The target is a bacterial retaining alpha-galactosidase.

Target sequence: MSQGTRCRQLAQYVIFESPLNMLCDNPTNYMKEPLCTNFIAKIPTVWDETIAISAEVAKHIVVARRSGKDWYIGGMTDWDKRAVEVDLSFLPAGTYKVEYFVDGINADKVAMDFKHGEAPFKSGEKLTVHMAPGGGFAAKLSLVK

Starting minibinder sequence: GDDDEEDYEYLIDLAMIRILHAMLKRKGGSSGRFSNAEWAEFERKVKELAEEIKGMSREEALDRIEKYAAELQ

Co-folded model of the target and the binder:
Amino acid sequence: MSQGTRCRQLAQYVIFESPLNMLCDNPTNYMKEPLCTNFIAKIPTVWDETIAISAEVAKHIVVARRSGKDWYIGGMTDWDKRAVEVDLSFLPAGTYKVEYFVDGINADKVAMDFKHGEAPFKSGEKLTVHMAPGGGFAAKLSLVK
Amino acid sequence: GDDDEEDYEYLIDLAMIRILHAMLKRKGGSSGRFSNAEWAEFERKVKELAEEIKGMSREEALDRIEKYAAELQ
């Protein structure tokens, strides 16, 4: 619970080349969840483009990264609950299948409380994403054919 | 200890947030594109600060993080 949410840790795999939890002695049991580990396995280790979407106040960051035609977004917040606007105007024109992980209603108390889903979004849309205290979100965006 | 590990992970996350924000302000905004070299510099700075604050008290580490980020702006 005090280590932040599952979604925050997923975001680290998008944002940082080597997850910062590697600086600690003990990887957490939350990394044993198949939905999360399967998502982590997809995340590229080489990126073609990196965009810091939002960091107006030094209390959250939202970063988008591209590998080939696929985009990944990672967002993290401090101990304050946040609703952040994610502007998809950086995406090349088109409709994207967005697979997402967002904090569940009890994520501040149970780090494994997350929601997973898929939905289509168009480039240029603005999405509101809610993060628990110490929380985050992660997404993969792939162009629909 | 377990408490030390939790504090350290929190401090590293805060360092990441503060450094990225400072680098964005240095670039003149609150959003922007980073080249691979710029992002590698961001990652290097986070790792450098994480190592520097290792073993510090929470208060000392928070103070160091704020000063480190301020020096980047």

All structures and outcomes here are computed, so each verdict reflects a predicted interface rather than an experiment.

The first variant is Y10M+R18Y, and its predicted affinity is higher than that of the starting design. Both mutations sit in binder helix 1. Binder Tyr10 rests on target Trp79, whereas methionine also reaches Met1, Arg8, Asp78 and Gly134, perhaps because a flexible side chain fits better among them. Binder Tyr18 trades arginine's hydrogen bond to the target Ala58 backbone for packing against Val57 and Ala58. Either could be responsible, and both enter the running best.

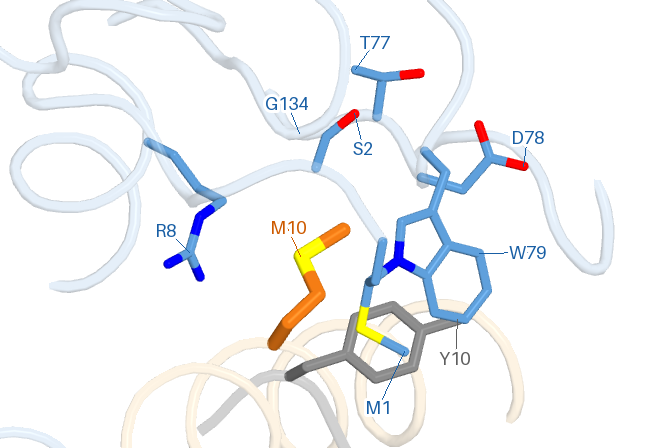
Y10M near target Met1, Arg8, Asp78, Trp79 and Gly134, with the old side chain gray, the new one orange and target residues blue. Only one of the repeated predictions is pictured each time, with dashes for its possible hydrogen bonds; the discussion ignores those that don't recur across predictions.

R33D+E43D+V46I is computed to be strongly unfavorable and is dropped. In the binder loop, Arg33 forms a salt bridge with target Glu49, and aspartate replaces that attraction with like charges. In helix 2, the shorter Asp43 lies against target Glu17 instead of Phe16, while Ile46 keeps valine's contact with Phe16. The charge reversal and the shortening are both plausible causes.

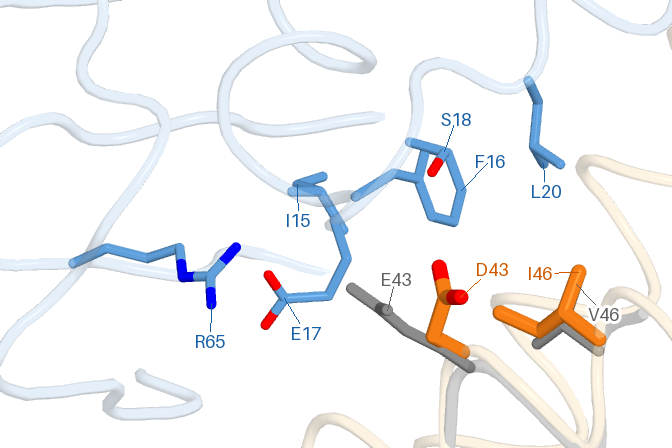
E43D and V46I near target Ile15, Phe16, Glu17 and Ser18.

With E9L+L11D+K47I, predicted binding is essentially unchanged, so the running best stays. Binder Leu9 picks up target Asn21 and Cys24, position 47 shifts from target Pro19 to Phe16, and position 11 has no lasting contact before or after. The added hydrophobic contacts bring no net gain in this combination.

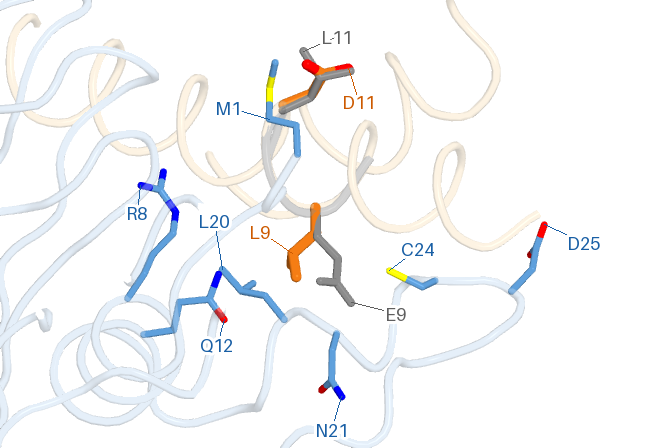
E9L and L11D with target Arg8, Asn21 and Cys24.

Predicted affinity is much lower for H21L+R33S, which is discarded. Binder Leu21 keeps histidine's contacts with target Glu56 and Val57 and adds Ala55. Binder Ser33, however, loses the salt bridge to target Glu49 and only grazes Ile51, making the loop mutation the likelier cause.

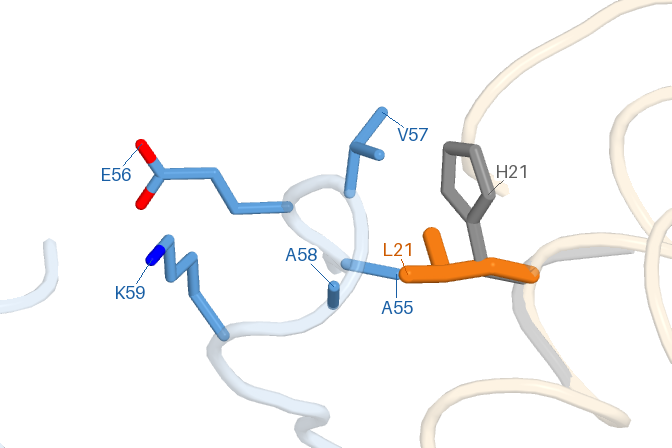
H21L beside target Ala55, Glu56 and Val57.

E6R+I12V is predicted to be harmless, but offers no gain and is not kept. Binder Arg6 still lies against target Gln3, without glutamate's hydrogen bond, and position 12 moves from target Leu23 to Leu20. That hydrogen bond appears dispensable here.

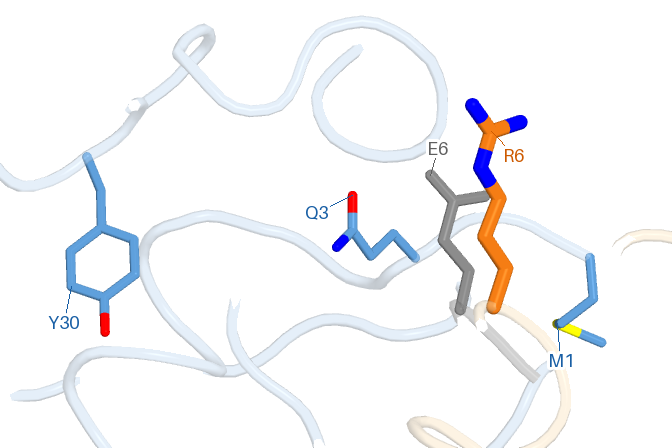
E6R near target Met1, Gln3 and Tyr30.

For I17L+F42L+L62N, predicted binding is reduced and the running best stands. Binder Leu17 covers the same target stretch as isoleucine, Ala58 through Ile61. Binder Leu42 loses a faint contact with target Ile15 and Phe16, and Asn62 in helix 3 gives up leucine's packing against target Trp79. Less hydrophobic cover may explain the decline, though the altered shape at position 17 could contribute.

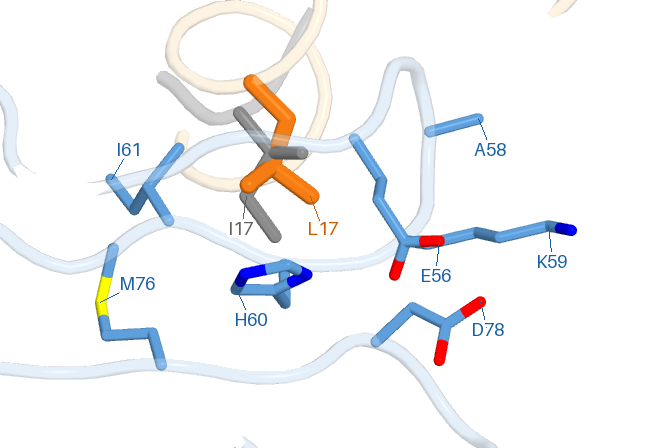
I17L against target Ala58, Lys59, His60 and Ile61.

E6K+D7E+F34N is far inferior by the score and is rejected. Binder Asn34 preserves the backbone hydrogen bond to target Thr50 but loses the ring's contact with Ala52. Binder Lys6 loses the hydrogen bond to target Gln3, and position 7 still just brushes target Met1. Since arginine is tolerated at position 6, suspicion falls mainly on the missing phenylalanine.

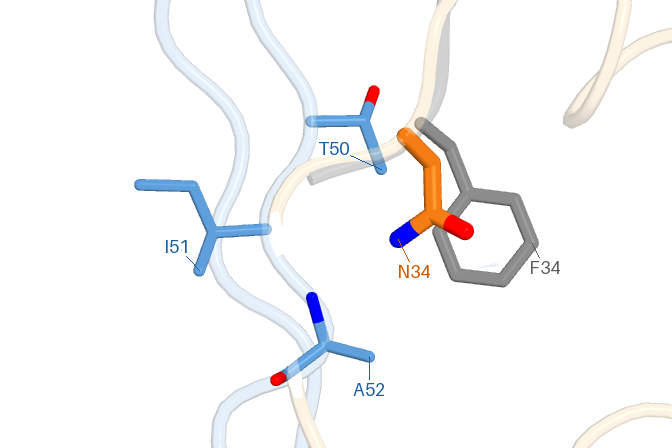
F34N alongside target Thr50, Ile51 and Ala52.

E9W+G32L is predicted to be harmful and is set aside. Where binder Glu9 only skims target Arg8, tryptophan reaches Gln3, Leu20 and Met22. Meanwhile binder Met10, Ile12 and Asp13 lose contact with target Arg8, Leu23 and Met76, respectively, suggesting that the bulky ring displaces its neighbors. Binder Leu32 retains glycine's backbone hydrogen bond to target Ala52.

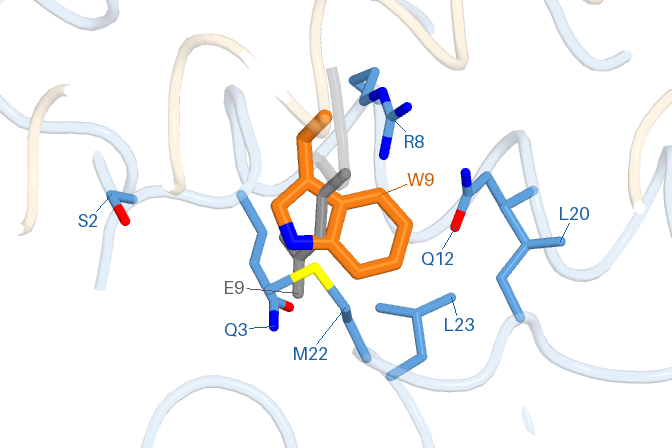
E9W among target Gln3, Arg8, Leu20 and Met22.

With L14Q+R33K+N36D, predicted binding is improved, and all three mutations join the running best. Binder Lys33 keeps the salt bridge to target Glu49 while giving up Ile51, which suggests that positive charge is what matters there. Binder Gln14 keeps target Trp79 but loses Asp78, and position 36 remains at the fringe of target Trp47. A salt bridge also appears between binder Lys47 and target Glu17. No single mutation can be credited.

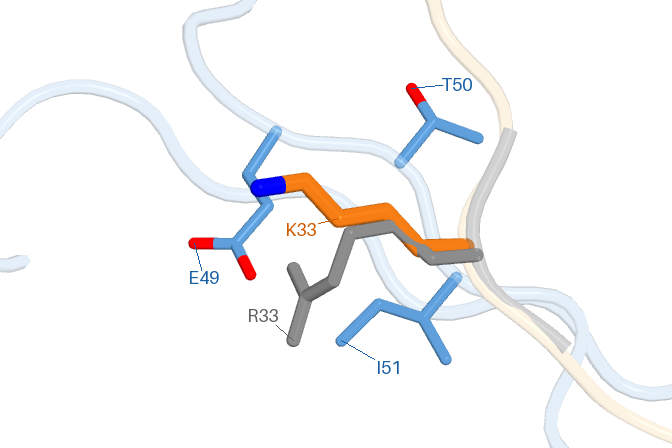
R33K beside target Glu49, Thr50 and Ile51.

G32A+F34A+D36N has much lower predicted affinity and is not carried forward. The loop's backbone hydrogen bonds to target Thr50 and Ala52 survive, and binder position 36 stays marginal. Binder Ala34, like asparagine earlier, lacks the ring's packing against target Ala52, and binder Lys47 loses target Phe16 and Glu17. Backbone pairing alone seems insufficient for this loop.

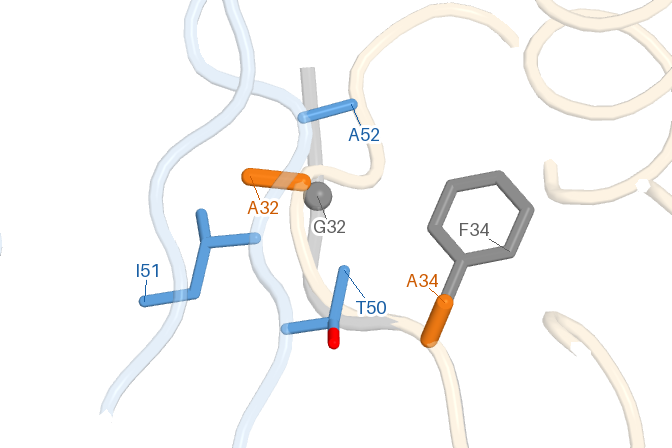
G32A and F34A along target Thr50, Ile51 and Ala52.

E5D+E6F+E43D is computed to be very unfavorable, leaving the running best in place. Beforehand, binder Glu5 grazes target Asp25, Glu6 meets target Gln3, and Glu43 lies on target Phe16 while hydrogen bonding to the Glu17 backbone. The variant cannot be placed reliably on the target, so there are no new contacts to explain the result.

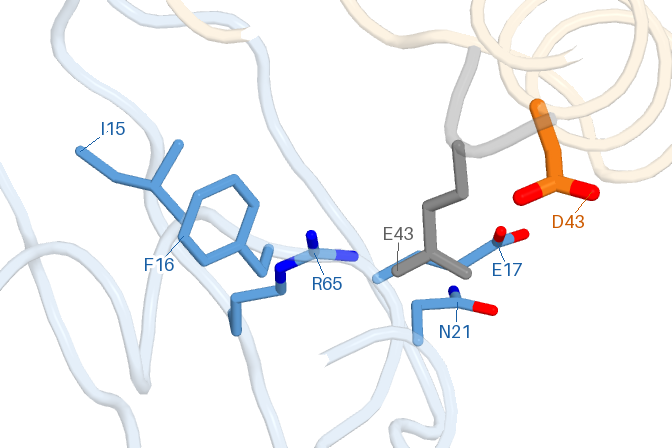
E43D with target Ile15, Phe16, Glu17 and Arg65.

S31K+K47R leaves predicted binding about the same and is not adopted. Binder Lys31 touches target Ile53 as serine does. Binder Arg47 stays on target Phe16 but exchanges the Met22 contact and Glu17 salt bridge for a hydrogen bond to Ser18, possibly an even trade.

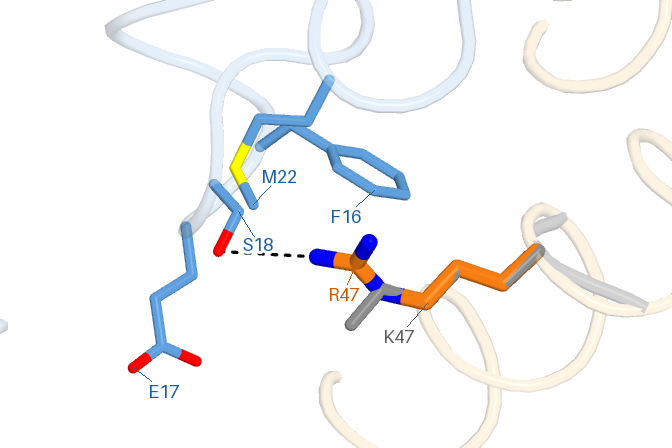
K47R near target Phe16, Glu17, Ser18 and Met22.

E43L+L62E is predicted to be very harmful and is dropped. Binder Leu43 removes a like-charge pairing with target Glu17, but also sacrifices the hydrogen bond to that residue's backbone and the contact with Phe16. Binder Glu62 leaves target Trp79, as does Gln14. Taken with the aspartate variants, this suggests that position 43 needs both glutamate's reach and its hydrogen bond acceptor, although it is never mutated alone.

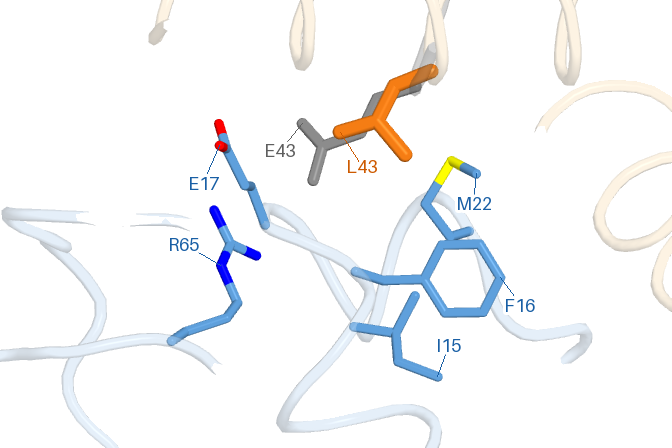
E43L beside target Phe16, Glu17 and Arg65.

Predicted affinity is lower with E5F+S30A, so neither mutation is kept. Binder Phe5 settles on target Cys24 instead of skimming Asp25, while Ala30, like serine, makes only glancing contact with target Ile53 through Ala55. Binder Ile17 loses target Met76, but other contacts are gained, and the structure offers no clear explanation.

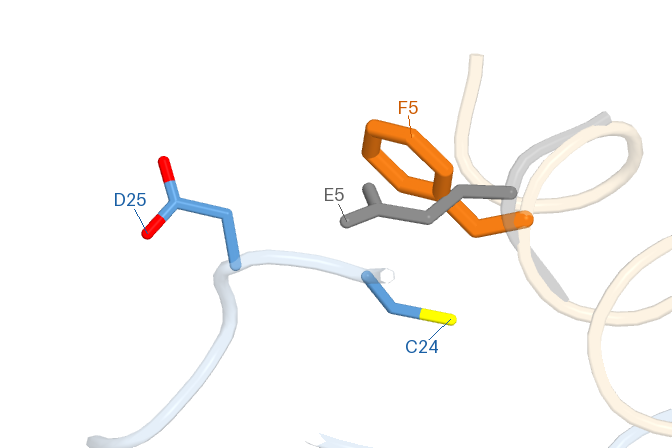
E5F next to target Cys24 and Asp25.

For E9N+D13I+Q14V, predicted binding is sharply reduced and the variant is discarded. Binder Asp13 makes a salt bridge with target Arg8 and a hydrogen bond with Gln12, neither of which an isoleucine side chain can supply. The binder adopts a different pose, with Ile13 on target Phe16 and positions 9 and 14 out of steady contact. Losing a polar anchor is a reasonable explanation.

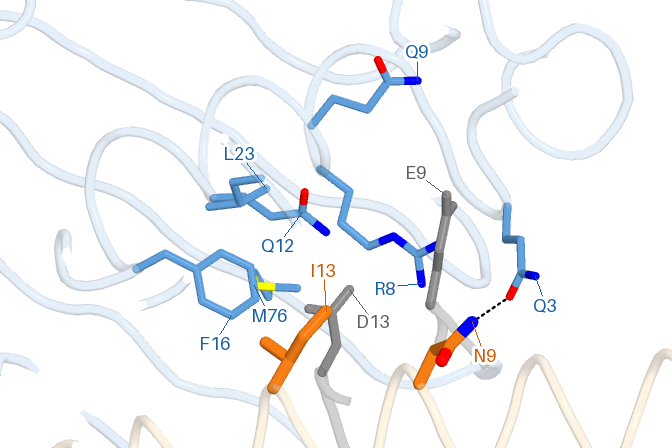
D13I and E9N with target Arg8, Gln12, Phe16 and Met76.

D7E+G29K+K47R is superior by the score and becomes the running best. Binder position 7 shifts its light touch from target Gln3 to Trp79, and position 29 has no stable partner either way. Binder Arg47 keeps target Phe16 but loses Met22 and the Glu17 salt bridge, while binder Leu11 gains target Trp79. These contacts do not clearly account for the gain, and K47R also appears in an earlier neutral variant.

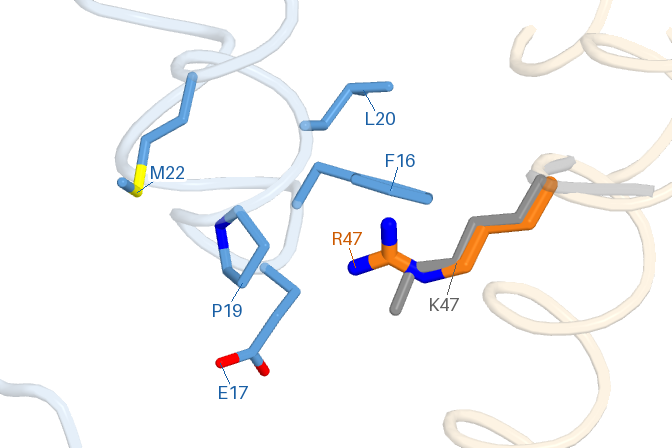
K47R with target Phe16, Glu17 and Met22.

D3I+E6G is computed to be highly unfavorable and is rejected. In the running best, binder Asp3 brushes target Met1 and Glu6 rests on target Gln3, but the variant has no dependable binding pose. Glycine may weaken helix 1, as may removing acidic residues near its N-terminus.

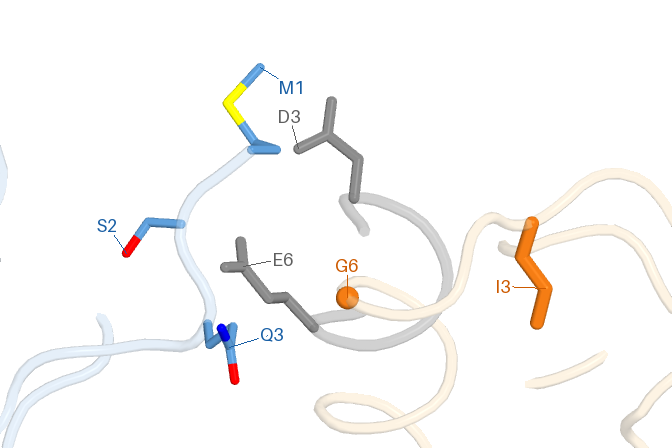
E6G and D3I near target Met1, Ser2 and Gln3.

E6Q+E7N+R58M gives much lower predicted affinity and is also left behind. It alters binder Glu6, on target Gln3, along with Glu7 and helix 3's Arg58, which respectively graze and lie against target Trp79. The new pose is too uncertain to show which mutation matters.

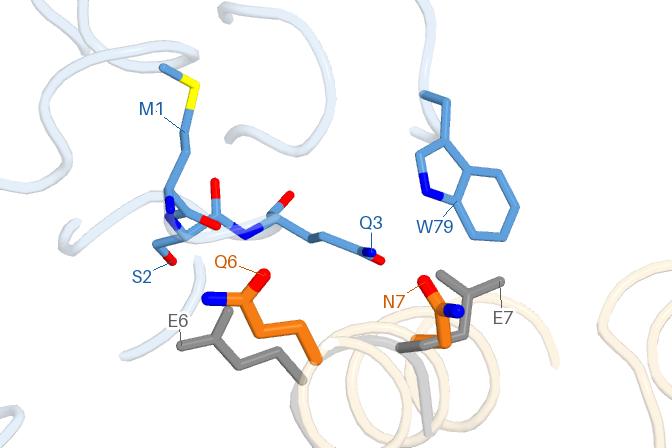
E6Q and E7N laid onto the earlier design's pose, near target Met1, Gln3 and Trp79.

The best design overall carries D7E+Y10M+L14Q+R18Y+G29K+R33K+N36D+K47R. Its predicted binding is greatly improved over the start, and its interface is modelled with confidence.

Final sequence: GDDDEEEYEMLIDQAMIYILHAMLKRKGKSSGKFSDAEWAEFERKVRELAEEIKGMSREEALDRIEKYAAELQ

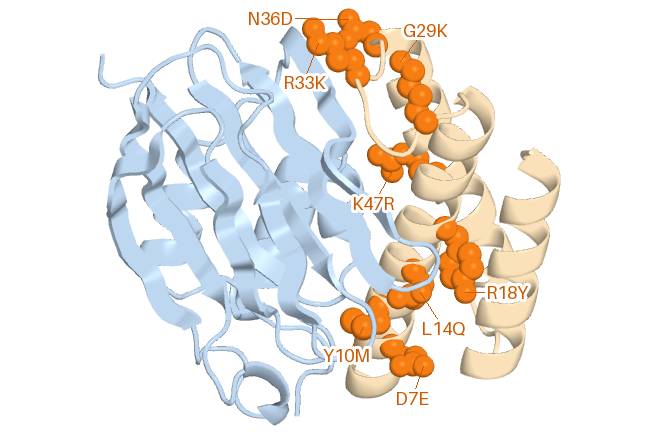
The final complex, with the target pale blue, the binder pale orange and side chains that differ from the start as orange spheres.

Against this target, the predictions favor a helix 1 with Asp13 paired to target Arg8 and Gln12, a flexible hydrophobic Met10 beside target Trp79, and an aromatic Tyr18 over target Val57 and Ala58. Binder Met16, Ile17 and Leu20 supply nonpolar packing around target Phe16 and Ile61, while binder Leu11, Gln14, Arg58 and Leu62 surround target Trp79. In the loop, they favor Gly32 and Phe34 pairing with the target strand, the phenylalanine ring on target Ala52, and a positive residue at 33 facing target Glu49. In helix 2, Glu43 and the untested Trp39 hydrogen bond to the target backbone, and Phe42, Val46 and Arg47 cover target Phe16.

The predictions disfavor variants that remove the charge at binder position 13 or 33, strip the ring from 34, replace Glu43 with aspartate or leucine, or make 62 polar. The acidic start of helix 1 also deserves caution, since several variants mutated there lose a reliable pose. All these preferences are inferred from mutations made in combination.